Reshaping a minibinder against the copper chaperone PCu(A)C

The binder covers a patch of PCu(A)C, a copper chaperone from Shewanella, made of a proline- and serine-containing loop and neighboring strands rich in methionine. Charged side chains line the edges of this largely nonpolar surface. All structures and binding outcomes here are computed rather than measured.

Target sequence: MKKCILSLLMLMASMSYSQGSELVINDAWIRAMPPSSRVVPIYLNIDNPTARERKLIGIEAEAGSIEIHQTIERDGMMYMKPVDEIVIAANDQVRLAPSGFHGMMSHFTQGVPEQGEKILLTLIFDNGAKQSTEAKVIKETLVKEVKITHVMAQ

Starting sequence of the 65-residue minibinder: QPFLSFEDRFDKAKELLLKAKNKEEAEKAVEEFLKKYGLESEREYFQNAAENFEEYVEYFREEEQ

Here is the predicted structure of the unmutated complex.
Amino acid sequence: MKKCILSLLMLMASMSYSQGSELVINDAWIRAMPPSSRVVPIYLNIDNPTARERKLIGIEAEAGSIEIHQTIERDGMMYMKPVDEIVIAANDQVRLAPSGFHGMMSHFTQGVPEQGEKILLTLIFDNGAKQSTEAKVIKETLVKEVKITHVMAQ
Amino acid sequence: QPFLSFEDRFDKAKELLLKAKNKEEAEKAVEEFLKKYGLESEREYFQNAAENFEEYVEYFREEEQ
Repeated sequence: MKKCILSLLMLMASMSYSQGSELVINDAWIRAMPPSSRVVPIYLNIDNPTARERKLIGIEAEAGSIEIHQTIERDGMMYMKPVDEIVIAANDQVRLAPSGFHGMMSHFTQGVPEQGEKILLTLIFDNGAKQSTEAKVIKETLVKEVKITHVMAQ
Repeated sequence: QPFLSFEDRFDKAKELLLKAKNKEEAEKAVEEFLKKYGLESEREYFQNAAENFEEYVEYFREEEQ
């Protein structure tokens, strides 16, 4: 009886800590592209476990300039336009892929990011807060190779 | 109009470029791709890939061995 109560209290404390003041940024990666490329796409996921709405207003990196774009479907057509902000509702999440919002890096400072690099991204929010994450530069074939191996493993 | 997610756009473009026999075919395939999916805002990005067709194919072909 007492041991079960203690374990439950520890679990509740952990859950309370998880509902803290920060957003959760995960699955950040950059699609590796050939050296002549002028842009590379950036993907990531932002979870807002807080009770307050947040707005992502920018992404910065030393590796290049980053714009945030939104895909809009209108009359069966897809349009991409730059946006000033992404709203992440309370207790919700936003994926910067595959549909909706995405990042595009251009004006590279040290050439196109290469397979295996880790690029520091600094996310900037409307409340002035900054949160950093590392994006892995991944050549897509490595991702498909993993999926193919898993599917064909019989 | 078929829907194509942002991530899938790059996957689809890769398929088209790897199937093309030469730069002229690649440029034509990209043009048709942009029209089919309504991707005019991304024209420069995919046209650049086709303009550099041989580099693009060599970059991804290394993984077919």

At the start, the binder's N-terminal loop lies beside target Met77 and Met78. Binder Phe6 and Phe10, in helix 1, rest against target Pro41 and its neighbors, while helices 3 and 4 cover the target loop from Met33 to Val39. Each variant is made from the best design so far and compared with it.

Taken as a pair, K14Y/N48E appears to disfavor binding strongly in the prediction. Binder Lys14, in helix 1, only grazes target Glu140 and Thr141, while binder Asn48, in helix 3, hydrogen bonds to the backbone of target Ser36 and rests on Arg38. The variant cannot be placed reliably on the target, so the blame cannot be divided. Both replacements are dropped.

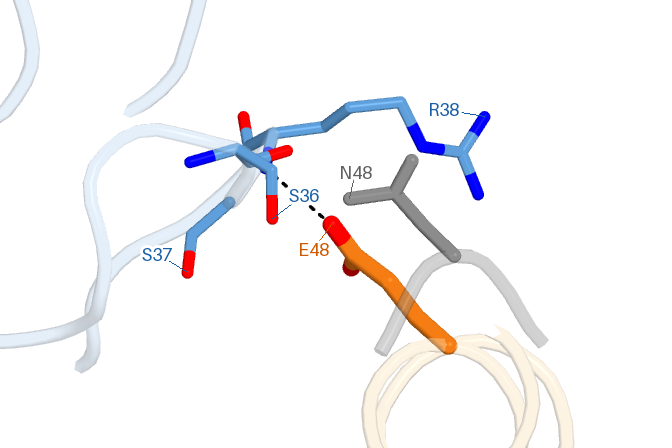
N48E near target Ser36, Ser37 and Arg38, with the old side chain gray, the new one orange and target residues blue. Each close-up shows one of several predicted models, with close polar atoms joined by dashes; the text counts only contacts that most of the models share.

Binding is evaluated for N52D, which is predicted to hurt it badly. Binder Asn52 sits in the loop before helix 4, against target Ser36. Aspartate is similar in shape but is charged and lacks the amide hydrogen bond donor, which may be costly so close to the target. With no trustworthy pose, that remains an inference. Asn52 stays.

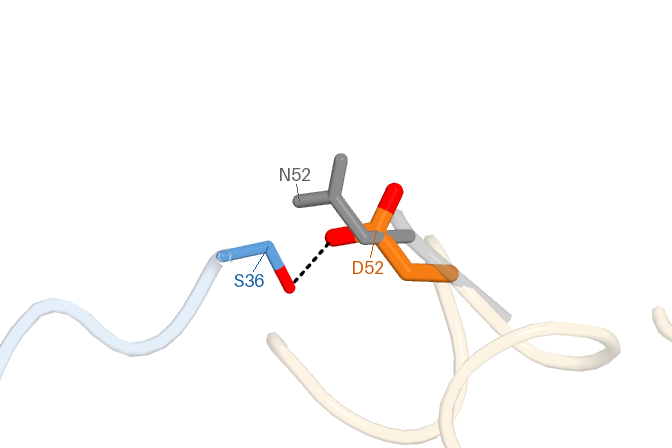
N52D beside target Ser36.

When it comes to Y37K, predicted binding gets better. Binder Tyr37, in helix 2, only brushes target Met78, and the lysine has no lasting contact, so the benefit seems indirect. The binder shifts: its Pro2 reaches target Tyr79, and its Phe3 leaves target Met78 to pack on Met80 and form a backbone hydrogen bond with it. Binder Phe6 loses contact with target Tyr43 and Met80. Lys37 is carried forward.

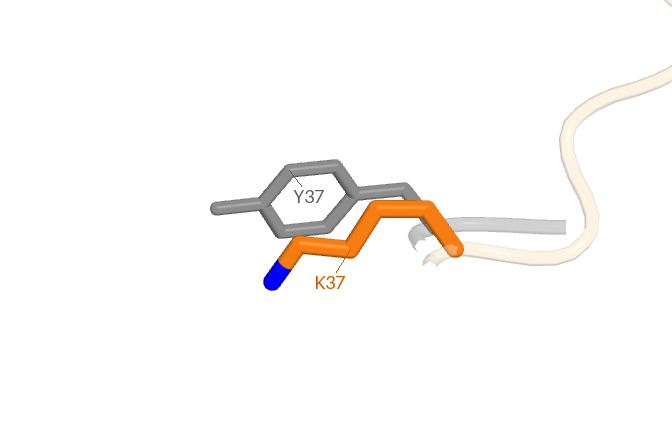
Y37K, with the old binder laid onto the new pose and no target residue near enough to draw.

What D11K/Y56W does to modelled binding is improve it. In the shifted pose, neither aspartate nor lysine at binder position 11, in helix 1, holds a steady contact. In helix 4, binder Tyr56 lies on target Pro34 and hydrogen bonds to Ser37, whereas tryptophan covers both and hydrogen bonds to Ser36. Its broader ring plausibly suits this loop, though the charge reversal could also contribute. Both replacements are kept.

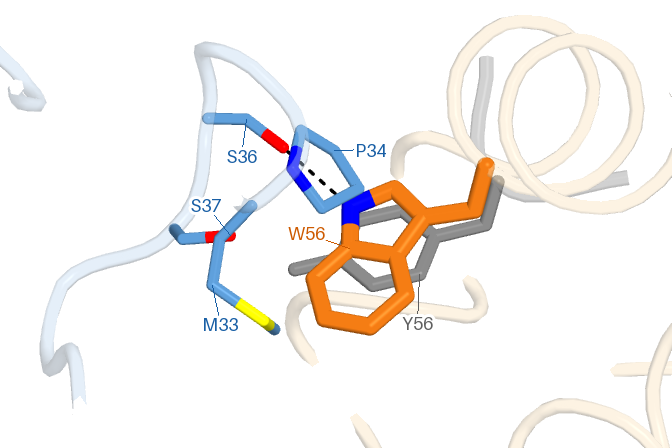
Y56W with target Met33, Pro34, Ser36 and Ser37.

The D8I/Y59I variant looks like a step backward in the prediction. In helix 1, isoleucine at binder position 8 packs on target Met78, which the aspartate hardly reaches. In helix 4, however, binder Tyr59 covers target Met33 and Pro34 and hydrogen bonds to the backbone of Ala32 and Met33, while isoleucine retains only Pro34. Losing the ring is the likelier cause, and neither replacement is kept.

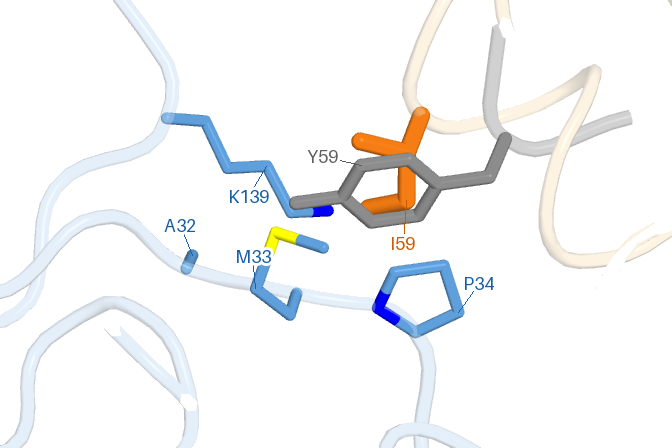
Y59I with target Ala32, Met33, Pro34 and Lys139.

The F3P replacement leaves predicted affinity about where it was. Proline in the binder's N-terminal loop keeps both the packing and the backbone hydrogen bond that Phe3 makes with target Met80. This suggests that the backbone matters more here than the aromatic ring. With nothing gained, Phe3 stays.

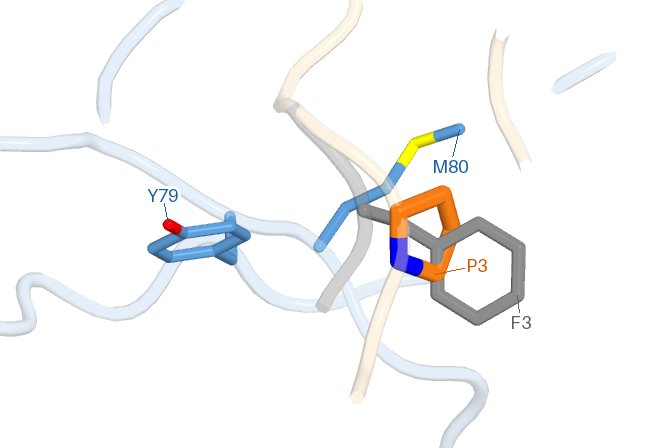
F3P beside target Tyr79 and Met80.

Taken on its own, F10V appears to be binding-neutral in the model. Valine in helix 1 touches target Arg31 and Met33 just as binder Phe10 does, so a smaller nonpolar side chain seems sufficient. The design keeps Phe10.

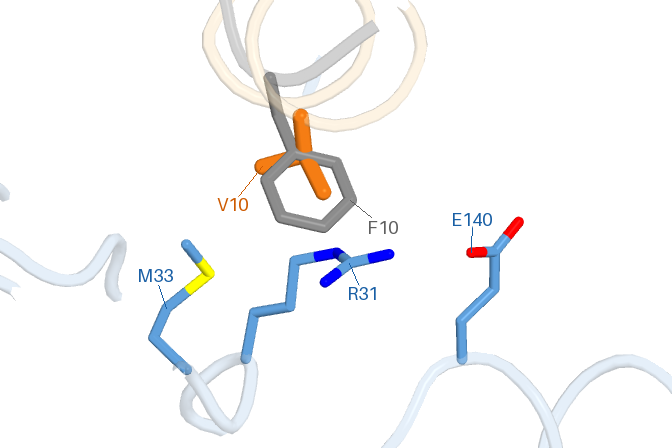
F10V with target Arg31, Met33 and Glu140.

For L4F/F6W, the computed result is neither help nor harm to binding. Binder position 4, in the N-terminal loop, only skims the target with either side chain. Binder Phe6 packs on target Met33, Pro41 and Met104. Tryptophan gives up Met33, adds Val39, Met80 and His102, and hydrogen bonds to the histidine. Binder Pro2 and Phe3 lose packing, perhaps offsetting that gain, and the pair is set aside.

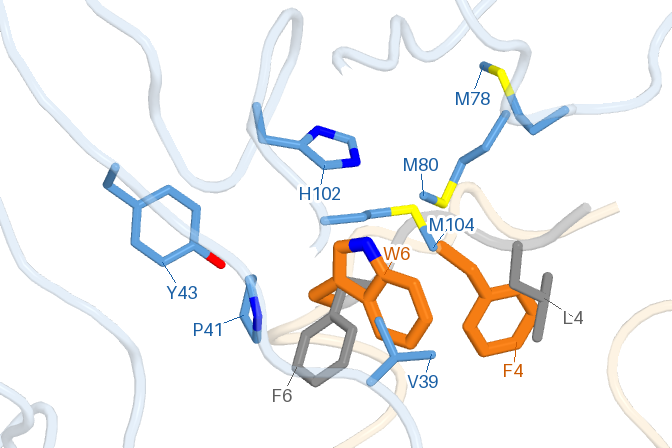
L4F/F6W with target Val39, Pro41, Met78, Met80, His102 and Met104.

With L4M/E55V, predicted binding gets worse. Methionine at binder position 4 remains at the fringe, like leucine. Binder Glu55, in helix 4, lies along target Pro34, Pro35 and Ser36 and hydrogen bonds to both the backbone and side chain of the serine. Valine is short and cannot make side-chain hydrogen bonds, and it touches only Pro35. That loss probably explains the decline, and both replacements are discarded.

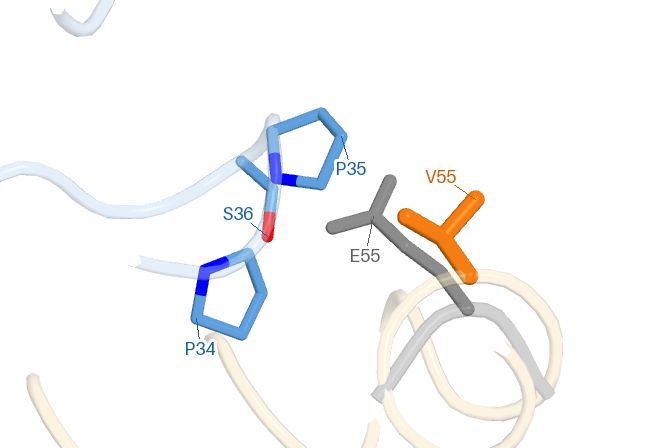
E55V with target Pro34, Pro35 and Ser36.

Relative to the best design so far, K12L/Y59F is predicted to improve binding. Binder position 12, in helix 1, has no steady contact before or after. Binder Phe59 gives up the tyrosine's hydrogen bonds but keeps target Met33 and Pro34 and adds packing on Ala32 and Lys139. The ring therefore seems more valuable than the hydroxyl, although Leu12 may share the credit. Both are carried forward.

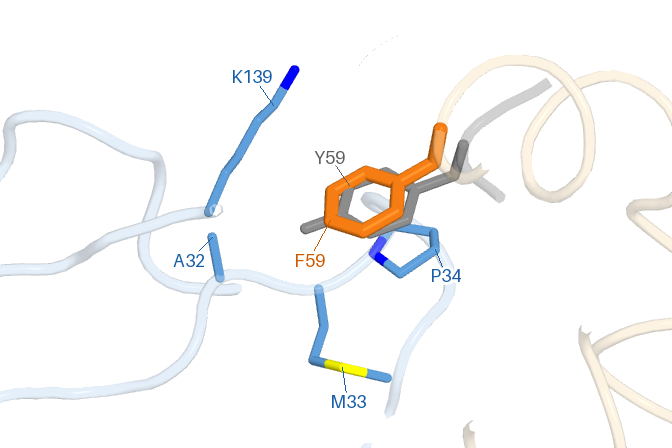
Y59F with target Ala32, Met33, Pro34 and Lys139.

K37Y/W56Y, which restores two starting residues, looks like a large step backward in the model. Binder position 37 has no steady contact either way. Tyrosine at binder position 56 keeps target Pro34, loses Met33 and moves its hydrogen bond from Ser36 to Ser37. The binder's N-terminal loop also loses contacts with target Met77, Met78 and Tyr79. The result agrees with the earlier gains without separating the two positions. Lys37 and Trp56 stay.

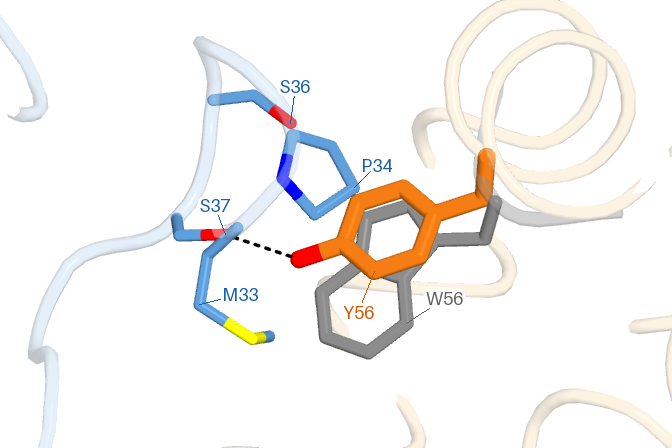
W56Y with target Met33, Pro34, Ser36 and Ser37.

The F3Y/F33V pair has little effect on predicted affinity. Binder Tyr3 packs on target Tyr79 as well as Met80, and its backbone hydrogen bond moves from Met80 to Met78, while binder Pro2 and Leu4 lose their packing. Binder position 33, in helix 2, has no lasting contact with either side chain. The loop seems to trade one set of contacts for another, and neither replacement is adopted.

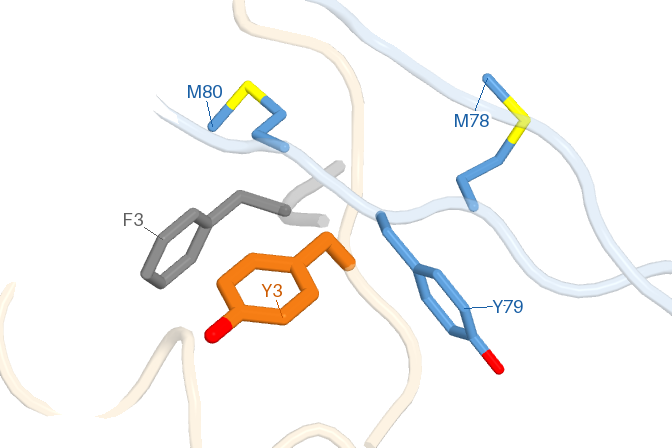
F3Y with target Met78, Tyr79 and Met80, with the old binder laid onto the new pose.

By itself, E63L appears neutral for predicted binding. Binder Glu63, in helix 4, forms a salt bridge with target Arg31 and rests on Lys139. Leucine loses the bridge but packs on Lys139 and Glu140. Salt bridges near solvent often contribute little, which may explain the even exchange. Glu63 is retained.

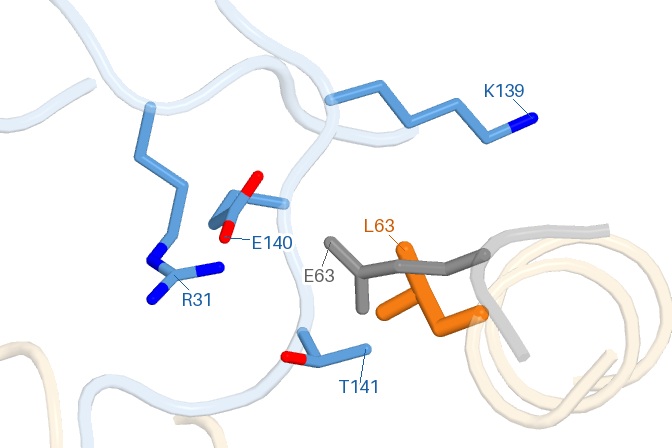
E63L with target Arg31, Lys139, Glu140 and Thr141.

Binding is evaluated for F6W/E7D, which neither helps nor hurts in the model. Binder Trp6 adds target Met33 to the phenylalanine's contacts with Val39, Val40, Pro41 and Met104. Next to it, binder Glu7 forms a salt bridge with target Arg31 and a hydrogen bond with Tyr43. The shorter aspartate loses both and keeps only its packing on Pro98. The effects may cancel, or both may be small. Neither is kept.

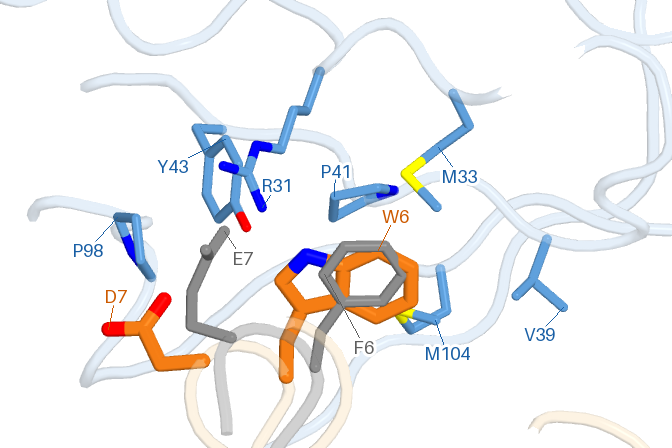
F6W/E7D with target Arg31, Met33, Val39, Pro41, Tyr43, Pro98 and Met104.

As for F6L/F59W, predicted binding gets better. Binder Leu6 keeps target Val39, Pro41 and Met104 and exchanges Val40 for Met80, so this site does not seem to need a ring. Binder Trp59 retains all the phenylalanine's partners and adds target Pro35, and binder Phe10 now reaches Pro34. A flexible leucine among methionines and a wide ring over prolines are both plausible fits. The two are carried forward together.

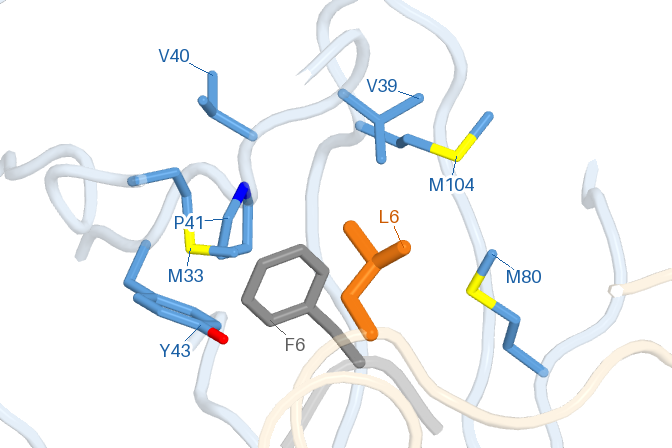
F6L with target Met33, Val39, Val40, Pro41, Tyr43, Met80 and Met104.

What S5V/F10I does to computed binding is essentially nothing. Valine at binder position 5, just before helix 1, keeps the backbone hydrogen bond and packing with target Met78 and adds Thr71, Tyr79, Met80 and His102, but lacks the serine's side-chain hydrogen bond. Binder Ile10 holds target Arg31 and Met33 but loses Pro34, and binder Asp8 lets go of Met78. Gains and losses may balance, and Ser5 and Phe10 remain.

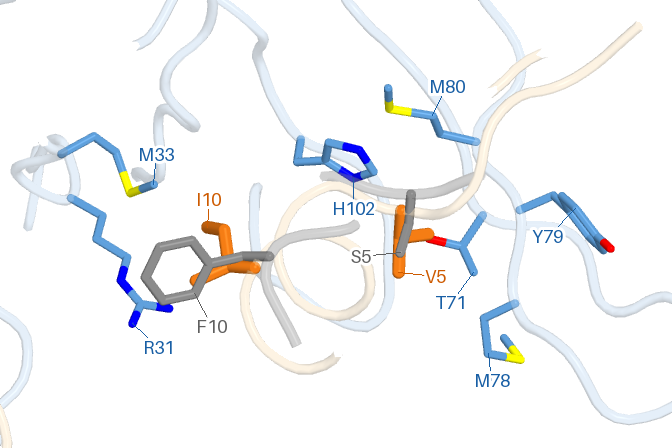
S5V/F10I with target Arg31, Met33, Thr71, Met78, Tyr79, Met80 and His102.

F3L/L4F looks like a wash in the prediction. Binder Leu3 preserves the backbone hydrogen bond to target Met80 and packs on it, while binder Phe4 touches target Met77 and Tyr79 just as leucine does. This loop again seems tolerant of different nonpolar side chains, and the swap is not kept.

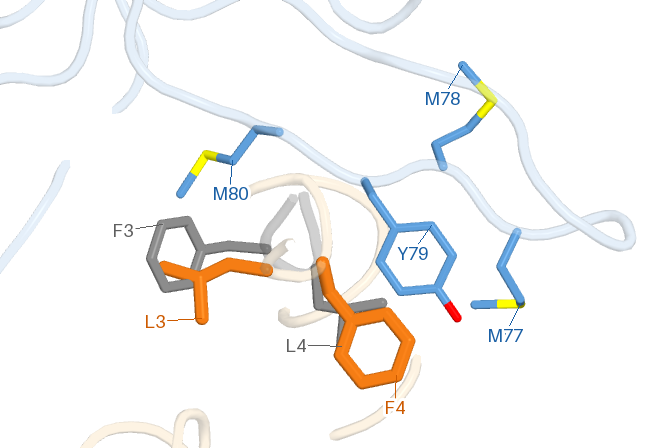
F3L/L4F with target Met77, Met78, Tyr79 and Met80.

The P2Q/E44D pair leaves predicted affinity largely unchanged. Proline and glutamine at binder position 2 both make only glancing contact around target Tyr79. In helix 3, shortening binder Glu44 to aspartate removes a salt bridge with target Arg38, which suggests another ion pair of modest value. Neither replacement is taken up.

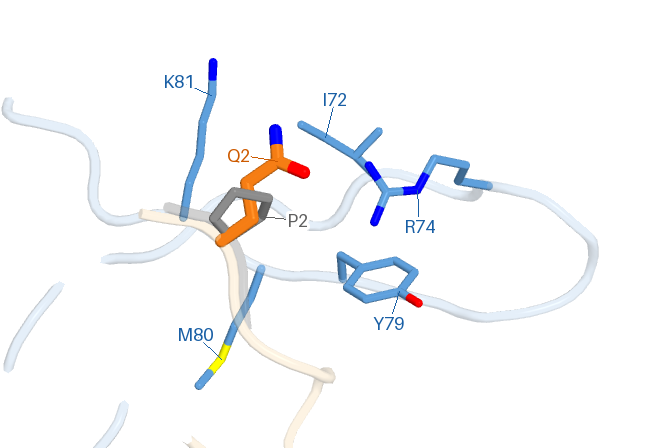
P2Q with target Ile72, Arg74, Tyr79, Met80 and Lys81.

Taken together, D8L/N48L appears to favor binding in the model. Binder Leu8 gives up the aspartate's hydrogen bond to the backbone of target Met78 and packs on Met77, Met78 and Val146. Binder Leu48 trades a hydrogen bond to the backbone of target Ser36 for packing on Arg38. Binder Glu7 and Lys11 also gain contacts with target Val143 and Val146, respectively. Added nonpolar contact probably outweighs the lost hydrogen bonds, though neither leucine is tested alone. Both are kept.

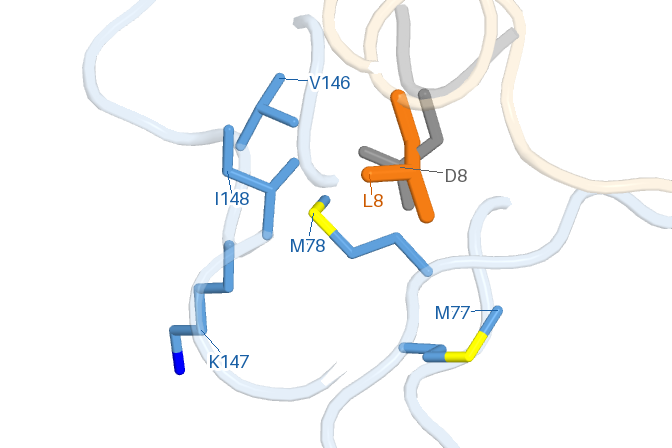
D8L with target Met77, Met78, Val146, Lys147 and Ile148.

This variant is the best design overall, with a confidently modelled interface and much better predicted binding than the start. It carries F6L/D8L/D11K/K12L/Y37K/N48L/Y56W/Y59W. In its model, binder Lys11, Leu12 and Lys37, which have no steady contacts when introduced, meet the target's C-terminal stretch between Val143 and Gln154.

Final sequence: QPFLSLELRFKLAKELLLKAKNKEEAEKAVEEFLKKKGLESEREYFQLAAENFEEWVEWFREEEQ

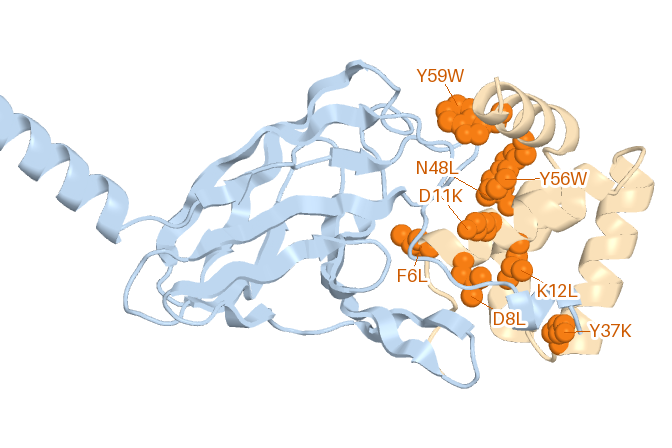
The whole final complex, with the target pale blue, the binder pale orange and side chains that differ from the start as orange spheres.

On the target loop from Ala32 to Ser36, the predictions favor broad aromatic rings at binder positions 56 and 59, ideally tryptophans, with Glu55 supplying hydrogen bonds and a neutral Asn52 alongside. They favor nonpolar side chains elsewhere: leucine at binder position 6 against target Val39, Pro41, Met80 and Met104, leucine at 8 beside target Met77 and Met78, and leucine at 48 on target Arg38. Binder position 10 accepts phenylalanine, valine or isoleucine. Lysine is preferred to tyrosine at binder position 37, and Lys11 and Leu12 accompany it against the target's C-terminal stretch. The binder's N-terminal loop contributes backbone hydrogen bonds to target Met78 and Met80 and tolerates varied side chains, while individual salt bridges seem negotiable.

The predictions argue against aspartate at binder position 52 and against restoring both tyrosines at 37 and 56. Less certainly, because each is tested only in a pair, they argue against tyrosine at binder position 14, glutamate at 48, and short branched side chains in place of Glu55 or the ring at 59.